# Antibody variants against a Deinococcus thioredoxin family protein

The target is a thioredoxin family protein from Deinococcus: MPVTRLEICTEHLSIEVREALLDAVWNALRISPGMVTADGNVELALAQCDPDIRPEDAPLVRVDGQEFRNVTPERLVTLMKRWSR

The starting antibody Fv, with each chain numbered sequentially, is: VH: EVQLVESGGGLVQPGGSLRLSCAASGFSFTYKAMNWVRQAPGKGLEWVGEIATLGNDYTTHYAESVKGRFTISRDDSKNSLYLQMNSLKTEDTAVYYCARVEFGIVGGSYGGYLMDPWGQGTTVTVSS VL: DIVMTQTPLSLSVTPGQPASISCKSSQSLLRGENYNVLNWVLQKPGQSPQRLIYEASKRASGVPDRFSGSGSGTDFTLKISRVEAEDVGVYYCMQLAQPPTFGQGTKLEIK

Here is the predicted structure of the unmutated complex.
């Protein structure tokens, strides 16, 4: 089964920003790290992605390996609408 | 200490209005989804509604029993959650709790979400 | 809405004996291979609700290990291995997989 992998990269995230991103995912998709949506279409991961990530490019998010830089909680919500339909 | 304190409960006649407040302290209120849950006398817990954060456009959802009559709002600058209750009915009589949606942590990893903490509640009585 | 059904609605237990409470959901709460978004909440007499179990089987911080949760999909169980006087109250299962819903509650009393 093809599953879209939504990955939040932990590099350079303060606890406050990391948790805001996780809360945004939960509010939109009702999943936390390691879980898959009820329809089976999206899996959330929280992981170290790349030791060379620059602080100014964080938060970094990957969707099936495609990278998105400077992802605010608001932008993450928008991104999830495009990928999680 | 993480704390939620409800206020604004009281006696109101059917058809009336009442506004409840929930004051939060000890955590970053701005980033946490919040819920109202009520409990009628001698009855179980009933979810009333939820409000998301600014990052999720403060999206709200309501139980069918209160939809169109109740409005949840928040003021992040005051660490406060509100419940505006209009067109009150006798079946709205209950203790009203606010609750924070928070994740569990297992072995240093984020787990599933739960409601924690709950406030102490404020009593609303809708009676002639 | 996901309907949560608890049995029994009332339970009277001799101190030191086990207790078991069932919760069934109208839709699967499974979110991946082993993740069930099912919570248990305890409301002690005269108190606000408090967290007990999350992810069907994980004890919240401060919850004694005599409490255990199990089950998957639509069938879940809360067990207390040895009931103590402080365990009296009403136990609710609830789900956060959609807008929250609660079971009817199970009142636990000491015989």
């Amino acid at each position: 089964m093809p599953v879209t992998r939504l990955e939040i990269c932990t590099e350079h995230l303060s606890i406050e920003v990391r948790e805001a991103l996780l809360d945004a995912v939960w509010n939109a998709l009702r999943i936390s790290p390691g879980m898959v949506t009820a329809d089976g279409n999206v899996e959330l991961a929280l992981a170290q992605c790349d030791p060379d990530i620059r602080p100014e490019d964080a938060p970094l998010v990957r969707v099936d390996g495609q990278e998105f830089r400077n992802v605010t909680p608001e932008r993450l919500v928008t991104l999830m609408k495009r990928w999680s339909r | 200490e993480v704390q939620l304190v409800e206020s604004g409960g009281g006696l109101v006649q059917p058809g009336g209005s009442l506004r409840l407040s929930c004051a939060a302290s000890g955590f970053s209120f701005t980033y946490k989804a919040m819920n109202w849950v009520r409990q009628a006398p001698g009855k179980g817990l009933e979810w009333v509604g939820e409000i998301a954060t600014l990052g999720n456009d403060y999206t709200t959802h309501y139980a069918e029993s209160v939809k169109g009559r109740f409005t949840i709002s928040r003021d992040d600058s005051k660490n406060s959650l509100y419940l505006q209750m209009n067109s009150l009915k006798t079946e709205d009589t209950a203790v009203y709790y606010c609750a924070r949606v928070e994740f569990g942590i297992v072995g240093g990893s984020y787990g599933g979400y739960l409601m924690d903490p709950w406030g102490q509640g404020t009593t609303v009585t809708v009676s002639s | 809405d996901i309907v949560m059904t608890q049995t029994p609605l009332s339970l009277s237990v001799t101190p030191g004996q086990p207790a078991s409470i069932s919760c069934k959901s109208s839709q699967s709460l499974l979110r991946g291979e082993n993740y069930n978004v099912l919570n248990w909440v305890l409301q002690k007499p005269g108190q606000s609700p408090q967290r007990l179990i999350y992810e069907a089987s994980k004890r919240a911080s401060g919850v004694p290990d005599r409490f255990s949760g199990s089950g998957s999909g639509t069938d879940f169980t809360l067990k207390i291995s040895r009931v103590e006087a402080e365990d009296v109250g009403v136990y609710y299962c609830m789900q956060l997989a959609q807008p929250p819903t609660f079971g009817q509650g199970t009142k636990l009393e000491i015989k």

All structures and effects on binding described here are computed, and none has been tested by experiment.

## Step 1: Light-chain Tyr35Lys

With light-chain Tyr35Lys in CDR-L1, the design is predicted to bind better than the start. Lysine lies against target Gly34 and Met35 just as tyrosine does, so this loop apparently does not need an aromatic partner here. Some heavy-chain packing is lost elsewhere, and the contacts do not explain the gain. The change is carried forward.

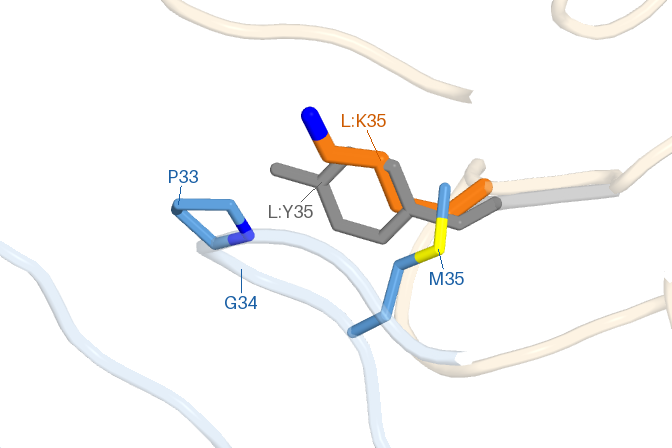
Light-chain Tyr35Lys beside target Pro33, Gly34 and Met35, with the old side chain gray, the new one orange and target residues blue. Here and below, any dashes link polar atoms that lie close in one sampled model; a bond that most other predictions lack is treated as absent in the text.

## Step 2: Heavy-chain Gly112Met

Heavy-chain Gly112Met, in CDR-H3, makes the modelled interaction much weaker than in the best design so far. Glycine only grazes target Ser32 and Met35, whereas methionine packs against Trp26 and Ser32. Although contacts also form elsewhere, heavy-chain Asn56, Gly111 and Tyr113 lose their hydrogen bonds to target Asn27, Ser32 and Asp23, respectively. The added bulk probably disturbs how the loop sits, and glycine stays.

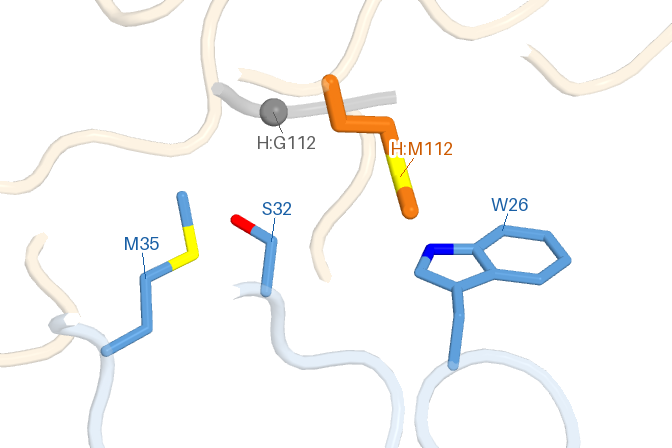
Heavy-chain Gly112Met with target Trp26, Ser32 and Met35.

## Step 3: Heavy-chain Gly111Gln and light-chain Arg31Ile

Combining heavy-chain Gly111Gln with light-chain Arg31Ile leaves the design far less likely to bind, by the model. Both original residues make main-chain hydrogen bonds, the CDR-H3 glycine to target Ser32 and the CDR-L1 arginine to target Val36. The variant cannot be placed reliably on the target, so there are no new contacts to interpret. Either change could be responsible, and neither is kept.

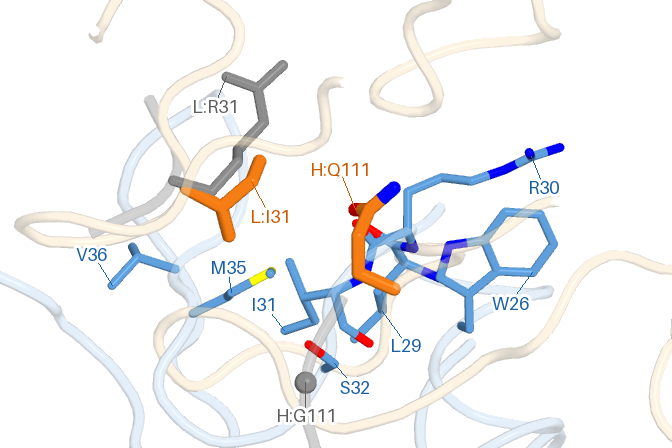
Light-chain Arg31Ile and heavy-chain Gly111Gln, laid onto the earlier pose near target Trp26, Ser32, Met35 and Val36.

## Step 4: Heavy-chain Gly112Ile and light-chain Leu96Asp

The variant carrying heavy-chain Gly112Ile and light-chain Leu96Asp is predicted to bind far worse. Glancing contacts become closer ones, with isoleucine against target Met35 and the CDR-L3 aspartate against target Trp26. Meanwhile light-chain Glu55 comes away from Met35, and heavy-chain Asn56 again loses its bond to target Asn27. Bulk in place of glycine and charge beside an indole are both plausible costs, but this step cannot separate them. Both changes are dropped.

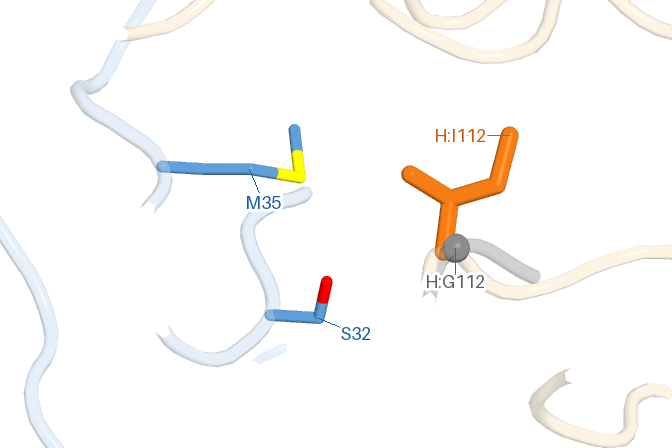
Heavy-chain Gly112Ile next to target Ser32 and Met35.

## Step 5: Light-chain Leu96Glu

On its own, light-chain Leu96Glu gives a design predicted to bind more weakly. Leucine sits at the fringe of target Trp26 and Arg30, while glutamate packs against the first and forms a salt bridge with the second. However, heavy-chain Val101 loses its packing with Trp26, as does light-chain Arg31 with target Val36. The new bridge may not repay the cost of stripping water from a carboxylate, especially as heavy-chain Glu50 already pairs with Arg30. Leucine remains.

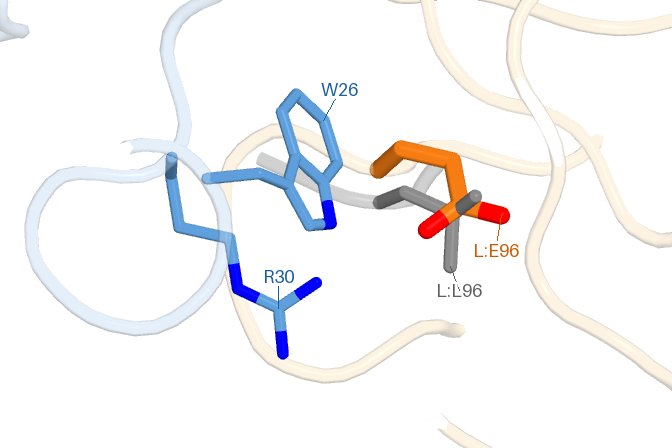
Light-chain Leu96Glu facing target Trp26 and Arg30.

## Step 6: Heavy-chain Lys32Glu

By the model, heavy-chain Lys32Glu in CDR-H1 makes binding far less likely. Lysine forms a salt bridge with Asp23 on a target helix, and with glutamate no dependable arrangement of the complex emerges. Repulsion is a reasonable inference, since the reversed charge would face both Asp23 and nearby target Glu19. Lysine is retained.

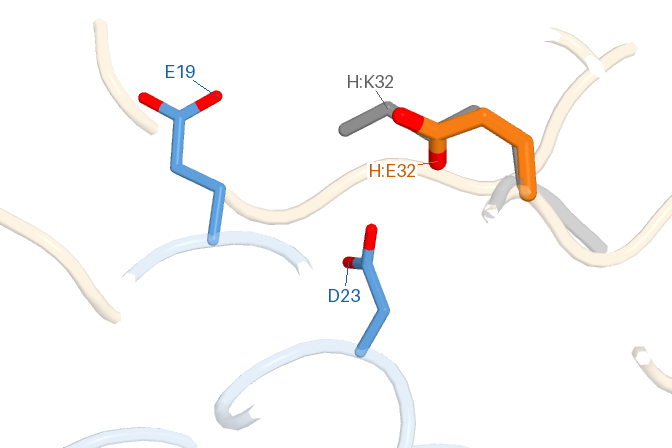
Heavy-chain Lys32Glu, superposed on the earlier pose beside target Glu19 and Asp23.

## Step 7: Heavy-chain Asn56Pro

After heavy-chain Asn56Pro in CDR-H2, the antibody is predicted to bind much worse. Asparagine rests against target Asn27 and hydrogen-bonds to it, whereas the proline variant's position on the target is uncertain. Proline removes the side-chain amide and restricts the backbone, so the damage may extend to the shape of the loop. The change is discarded.

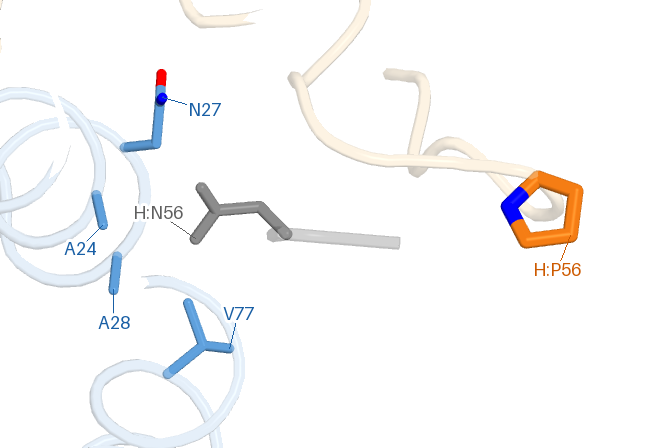
Heavy-chain Asn56Pro, laid onto the earlier pose with target Ala24, Asn27, Ala28 and Val77.

## Step 8: Heavy-chain Phe103Ile

Heavy-chain Phe103Ile, in CDR-H3, strengthens the modelled interaction. Phenylalanine leans on target Glu19, while the smaller isoleucine just brushes target Leu22, Ser32 and Pro33. The benefit may be indirect, because heavy-chain Tyr113 now packs against target Asp23 and gains a hydrogen bond to its backbone. Removing the ring perhaps lets the loop settle against the helix. Isoleucine joins light-chain Lys35 in the best design so far.

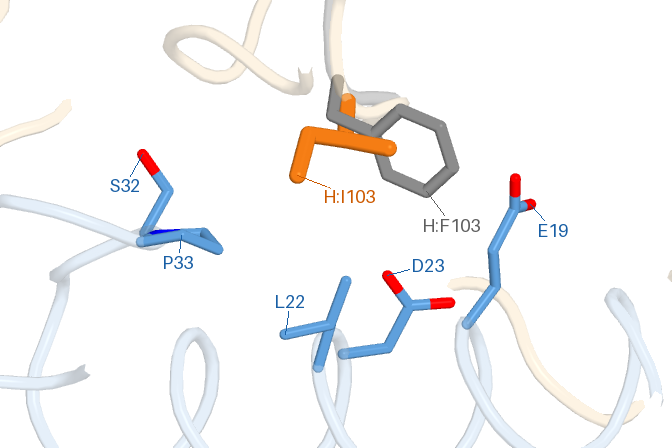
Heavy-chain Phe103Ile among target Glu19, Leu22, Asp23, Ser32 and Pro33.

## Step 9: Light-chain Arg31Glu

With light-chain Arg31Glu, the modelled interaction gets far weaker. Arginine lies along target Met35, Val36 and Ala38, and its backbone hydrogen-bonds to that of Val36. Glutamate loses this bond and keeps only faint contact with target Arg30 and Met35. The shorter, acidic side chain seems unable to hold CDR-L1 against the target loop, a reminder that even a backbone bond can depend on the side chain. Arginine stays.

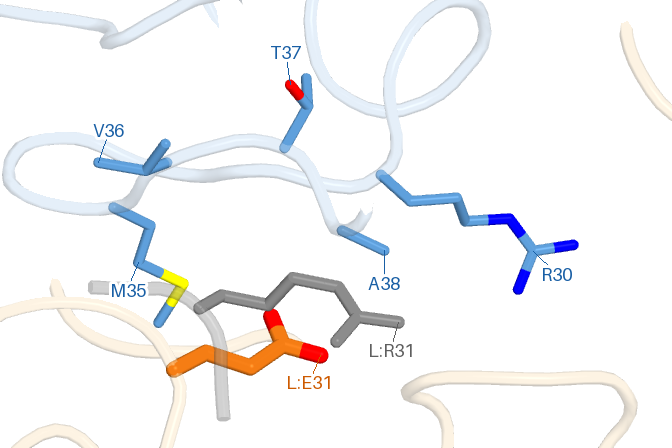
Light-chain Arg31Glu with target Arg30 and the stretch from Met35 to Ala38.

## Step 10: Heavy-chain Thr53Asn

Heavy-chain Thr53Asn in CDR-H2 leaves predicted binding essentially unchanged. Threonine only skims target Asn27, and asparagine is similarly marginal beside target Asp23 and Asn27. Heavy-chain Tyr31 picks up packing with target Pro73 while heavy-chain Ala52 loses it with Asn27. This looks like an even trade at the edge of the interface, and the change is not adopted.

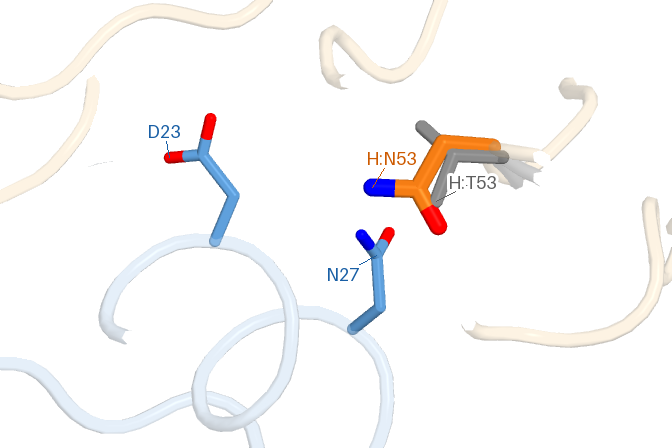
Heavy-chain Thr53Asn near target Asp23 and Asn27.

## Step 11: Heavy-chain Glu50Leu and light-chain Leu96Val

Together, heavy-chain Glu50Leu and light-chain Leu96Val make the design much less likely to bind, by the model. Beforehand, the CDR-H2 glutamate forms a salt bridge with target Arg30 and the light-chain leucine now packs against target Trp26. Afterwards the model finds no convincing placement. Depriving Arg30 of its partner is a natural suspect, though the shorter valine may contribute. Neither change goes forward.

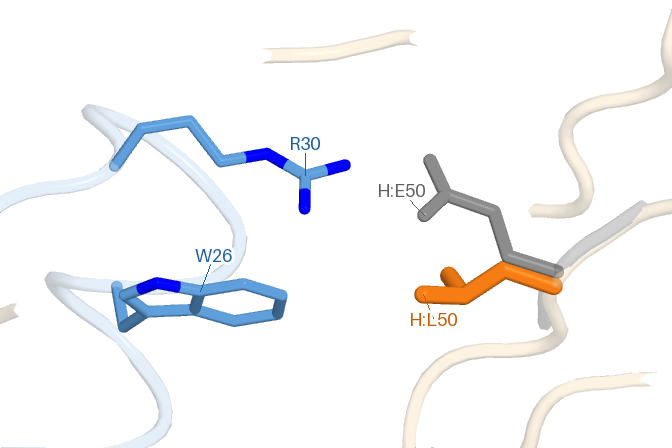
Heavy-chain Glu50Leu, superposed on the earlier pose by target Trp26 and Arg30.

## Step 12: Heavy-chain Ile103Leu and light-chain Arg31Val

Pairing heavy-chain Ile103Leu with light-chain Arg31Val yields a design predicted to bind far more weakly. Leucine makes fuller contact with target Leu22 than isoleucine does. Valine preserves the backbone bond to target Val36 and the contact with Met35, but lacks arginine's packing against Val36 and Ala38. Other packing is lost at target Ala20, Asn27 and Met35. Arginine's reach may therefore matter, although its effect is not isolated here. The pair is set aside.

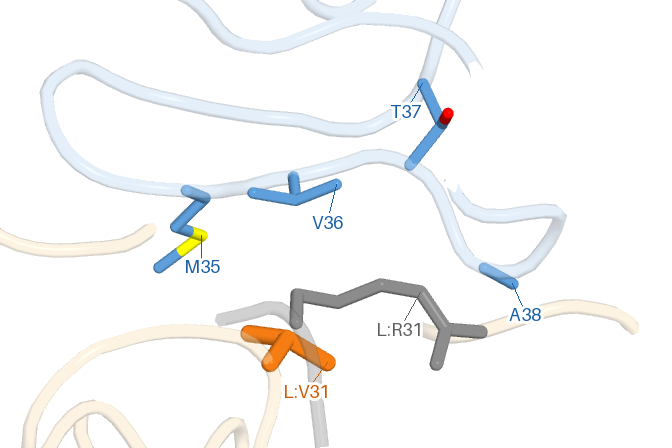
Light-chain Arg31Val alongside target Met35, Val36, Thr37 and Ala38.

## Step 13: Light-chain Gly32Leu

Light-chain Gly32Leu, in CDR-L1, weakens the modelled interaction. Glycine scarcely reaches target Val36, and leucine approaches target Gly34, Met35, Val36 and Glu43 without packing firmly against any. The contacts offer no clear cause, though the loop may prefer glycine's backbone freedom. Glycine is kept.

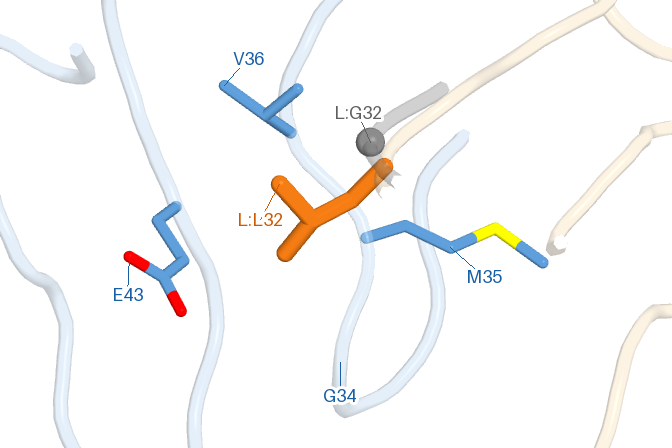
Light-chain Gly32Leu near target Gly34, Met35, Val36 and Glu43.

## Step 14: Heavy-chain Tyr110His

The heavy-chain Tyr110His variant is predicted to bind worse. This CDR-H3 tyrosine hydrogen-bonds to target Arg18 and Glu19 and packs against both, as well as Leu22, Pro33 and Leu46. Histidine keeps much of the helix contact but loses the bond to Arg18 and the packing with Pro33 and Leu46. Its smaller, more polar ring probably cannot span the whole patch, and tyrosine remains.

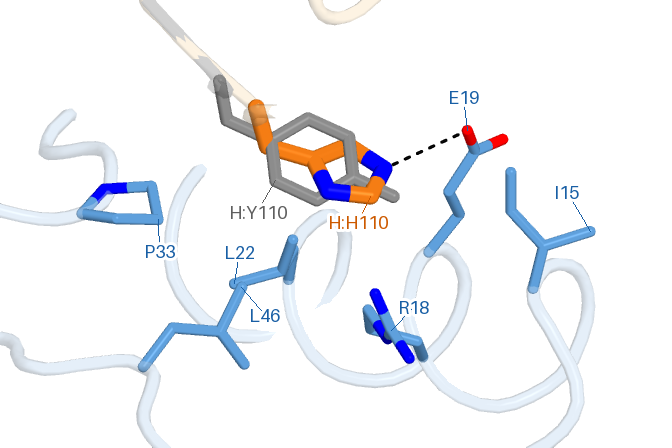
Heavy-chain Tyr110His among target Ile15, Arg18, Glu19, Leu22, Pro33 and Leu46.

## Step 15: Heavy-chain Tyr31Ala and Glu50Tyr

When heavy-chain Tyr31Ala and Glu50Tyr are combined, the modelled interaction gets much weaker. Trimming the CDR-H1 tyrosine removes its packing with target Ala20 and leaves no stable contact there. The antibody also sits differently: the new Tyr50 touches target Met35 and hydrogen-bonds to the backbone of Pro33, in place of glutamate's bridge to target Arg30. As in step 11, that bridge may help fix the orientation, but a second change again clouds the inference. Both are dropped.

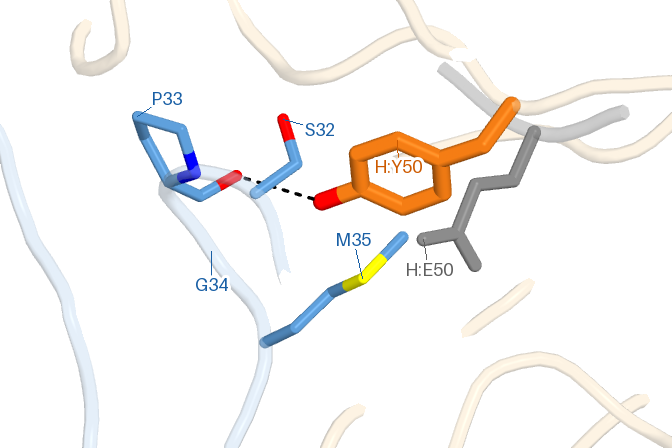
Heavy-chain Glu50Tyr beside target Ser32 to Met35, with the old binder laid onto the new pose.

## Step 16: Heavy-chain Ala52Ile and Val101Pro

With heavy-chain Ala52Ile and Val101Pro, the design is predicted to bind more tightly. Each position keeps its partner, target Asn27 for isoleucine in CDR-H2 and target Trp26 for proline in CDR-H3. Heavy-chain Tyr31, Lys32 and Ile103 gain packing with target Pro73, Asp23 and Leu22, respectively, while heavy-chain Tyr113 packs less against Asp23. Isoleucine offers more surface and proline may stiffen its loop, but neither can be credited alone.

Heavy-chain Asn56 also loses its hold on target Asn27, which suggests that step 7 reflects backbone geometry more than a missing hydrogen bond. Both changes are carried forward.

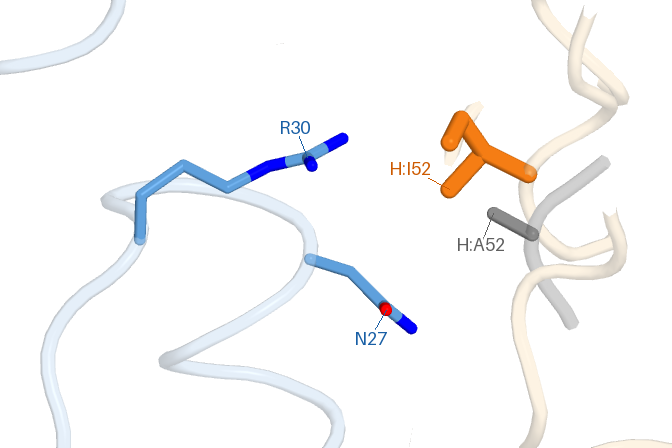
Heavy-chain Ala52Ile with target Asn27 and Arg30.

## Step 17: Light-chain Gln98Tyr

Light-chain Gln98Tyr, in CDR-L3, gives a variant predicted to bind about as well as the best design so far. Glutamine makes only slight contact with target Arg30, whereas tyrosine packs against both target Trp26 and Arg30. The extra contact brings no evident advantage, and glutamine stays.

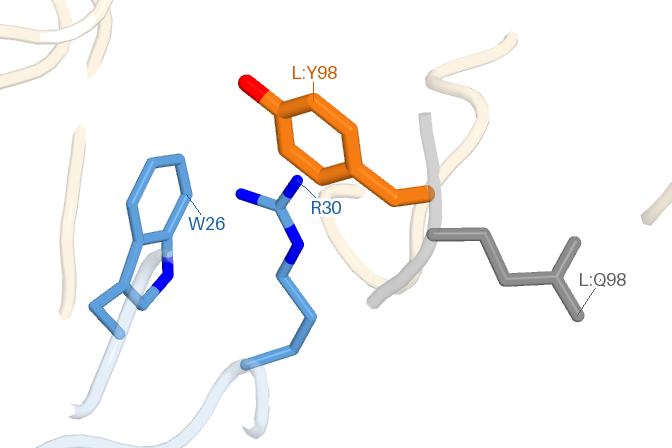
Light-chain Gln98Tyr beside target Trp26 and Arg30.

## What the target wants from a binder

The best design overall comes from step 16 and carries light-chain Tyr35Lys with heavy-chain Ala52Ile, Val101Pro and Phe103Ile. It is predicted to bind far better than the start, and its interface is modelled with confidence.

Its sequence is: VH: EVQLVESGGGLVQPGGSLRLSCAASGFSFTYKAMNWVRQAPGKGLEWVGEIITLGNDYTTHYAESVKGRFTISRDDSKNSLYLQMNSLKTEDTAVYYCARPEIGIVGGSYGGYLMDPWGQGTTVTVSS VL: DIVMTQTPLSLSVTPGQPASISCKSSQSLLRGENKNVLNWVLQKPGQSPQRLIYEASKRASGVPDRFSGSGSGTDFTLKISRVEAEDVGVYYCMQLAQPPTFGQGTKLEIK

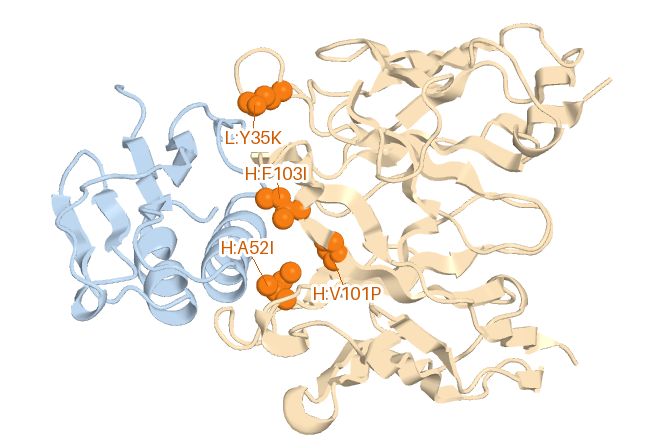
The final complex, with the target pale blue, the binder pale orange and side chains that differ from the start as orange spheres.

Along the target helix, the predictions favor a positive heavy-chain Lys32 opposite target Asp23 and a full-sized tyrosine at heavy-chain 110, spanning target Arg18, Glu19, Pro33 and Leu46. Heavy-chain Tyr113, never varied, adds hydrogen bonds around target Asp23 and packs against Trp26. Aliphatic residues suit the neighboring heavy-chain positions: Ile103 by target Leu22 and, taken as a pair, Ile52 and Pro101 by target Asn27 and Trp26.

Along the target loop, they favor the long light-chain Arg31 bonded to the target Val36 backbone, and lysine over tyrosine at light-chain 35. An acidic heavy-chain Glu50 facing target Arg30 and heavy-chain Gly111 bonded to target Ser32 also appear worth keeping, though that evidence comes from paired changes.

The predictions argue against reversing the charge at heavy-chain 32 or light-chain 31, putting an acid at light-chain 96 or proline at heavy-chain 56, and adding bulk at heavy-chain Gly112 or light-chain Gly32. Several of these changes add contacts yet weaken predicted binding, so a new contact is best weighed against what it disturbs.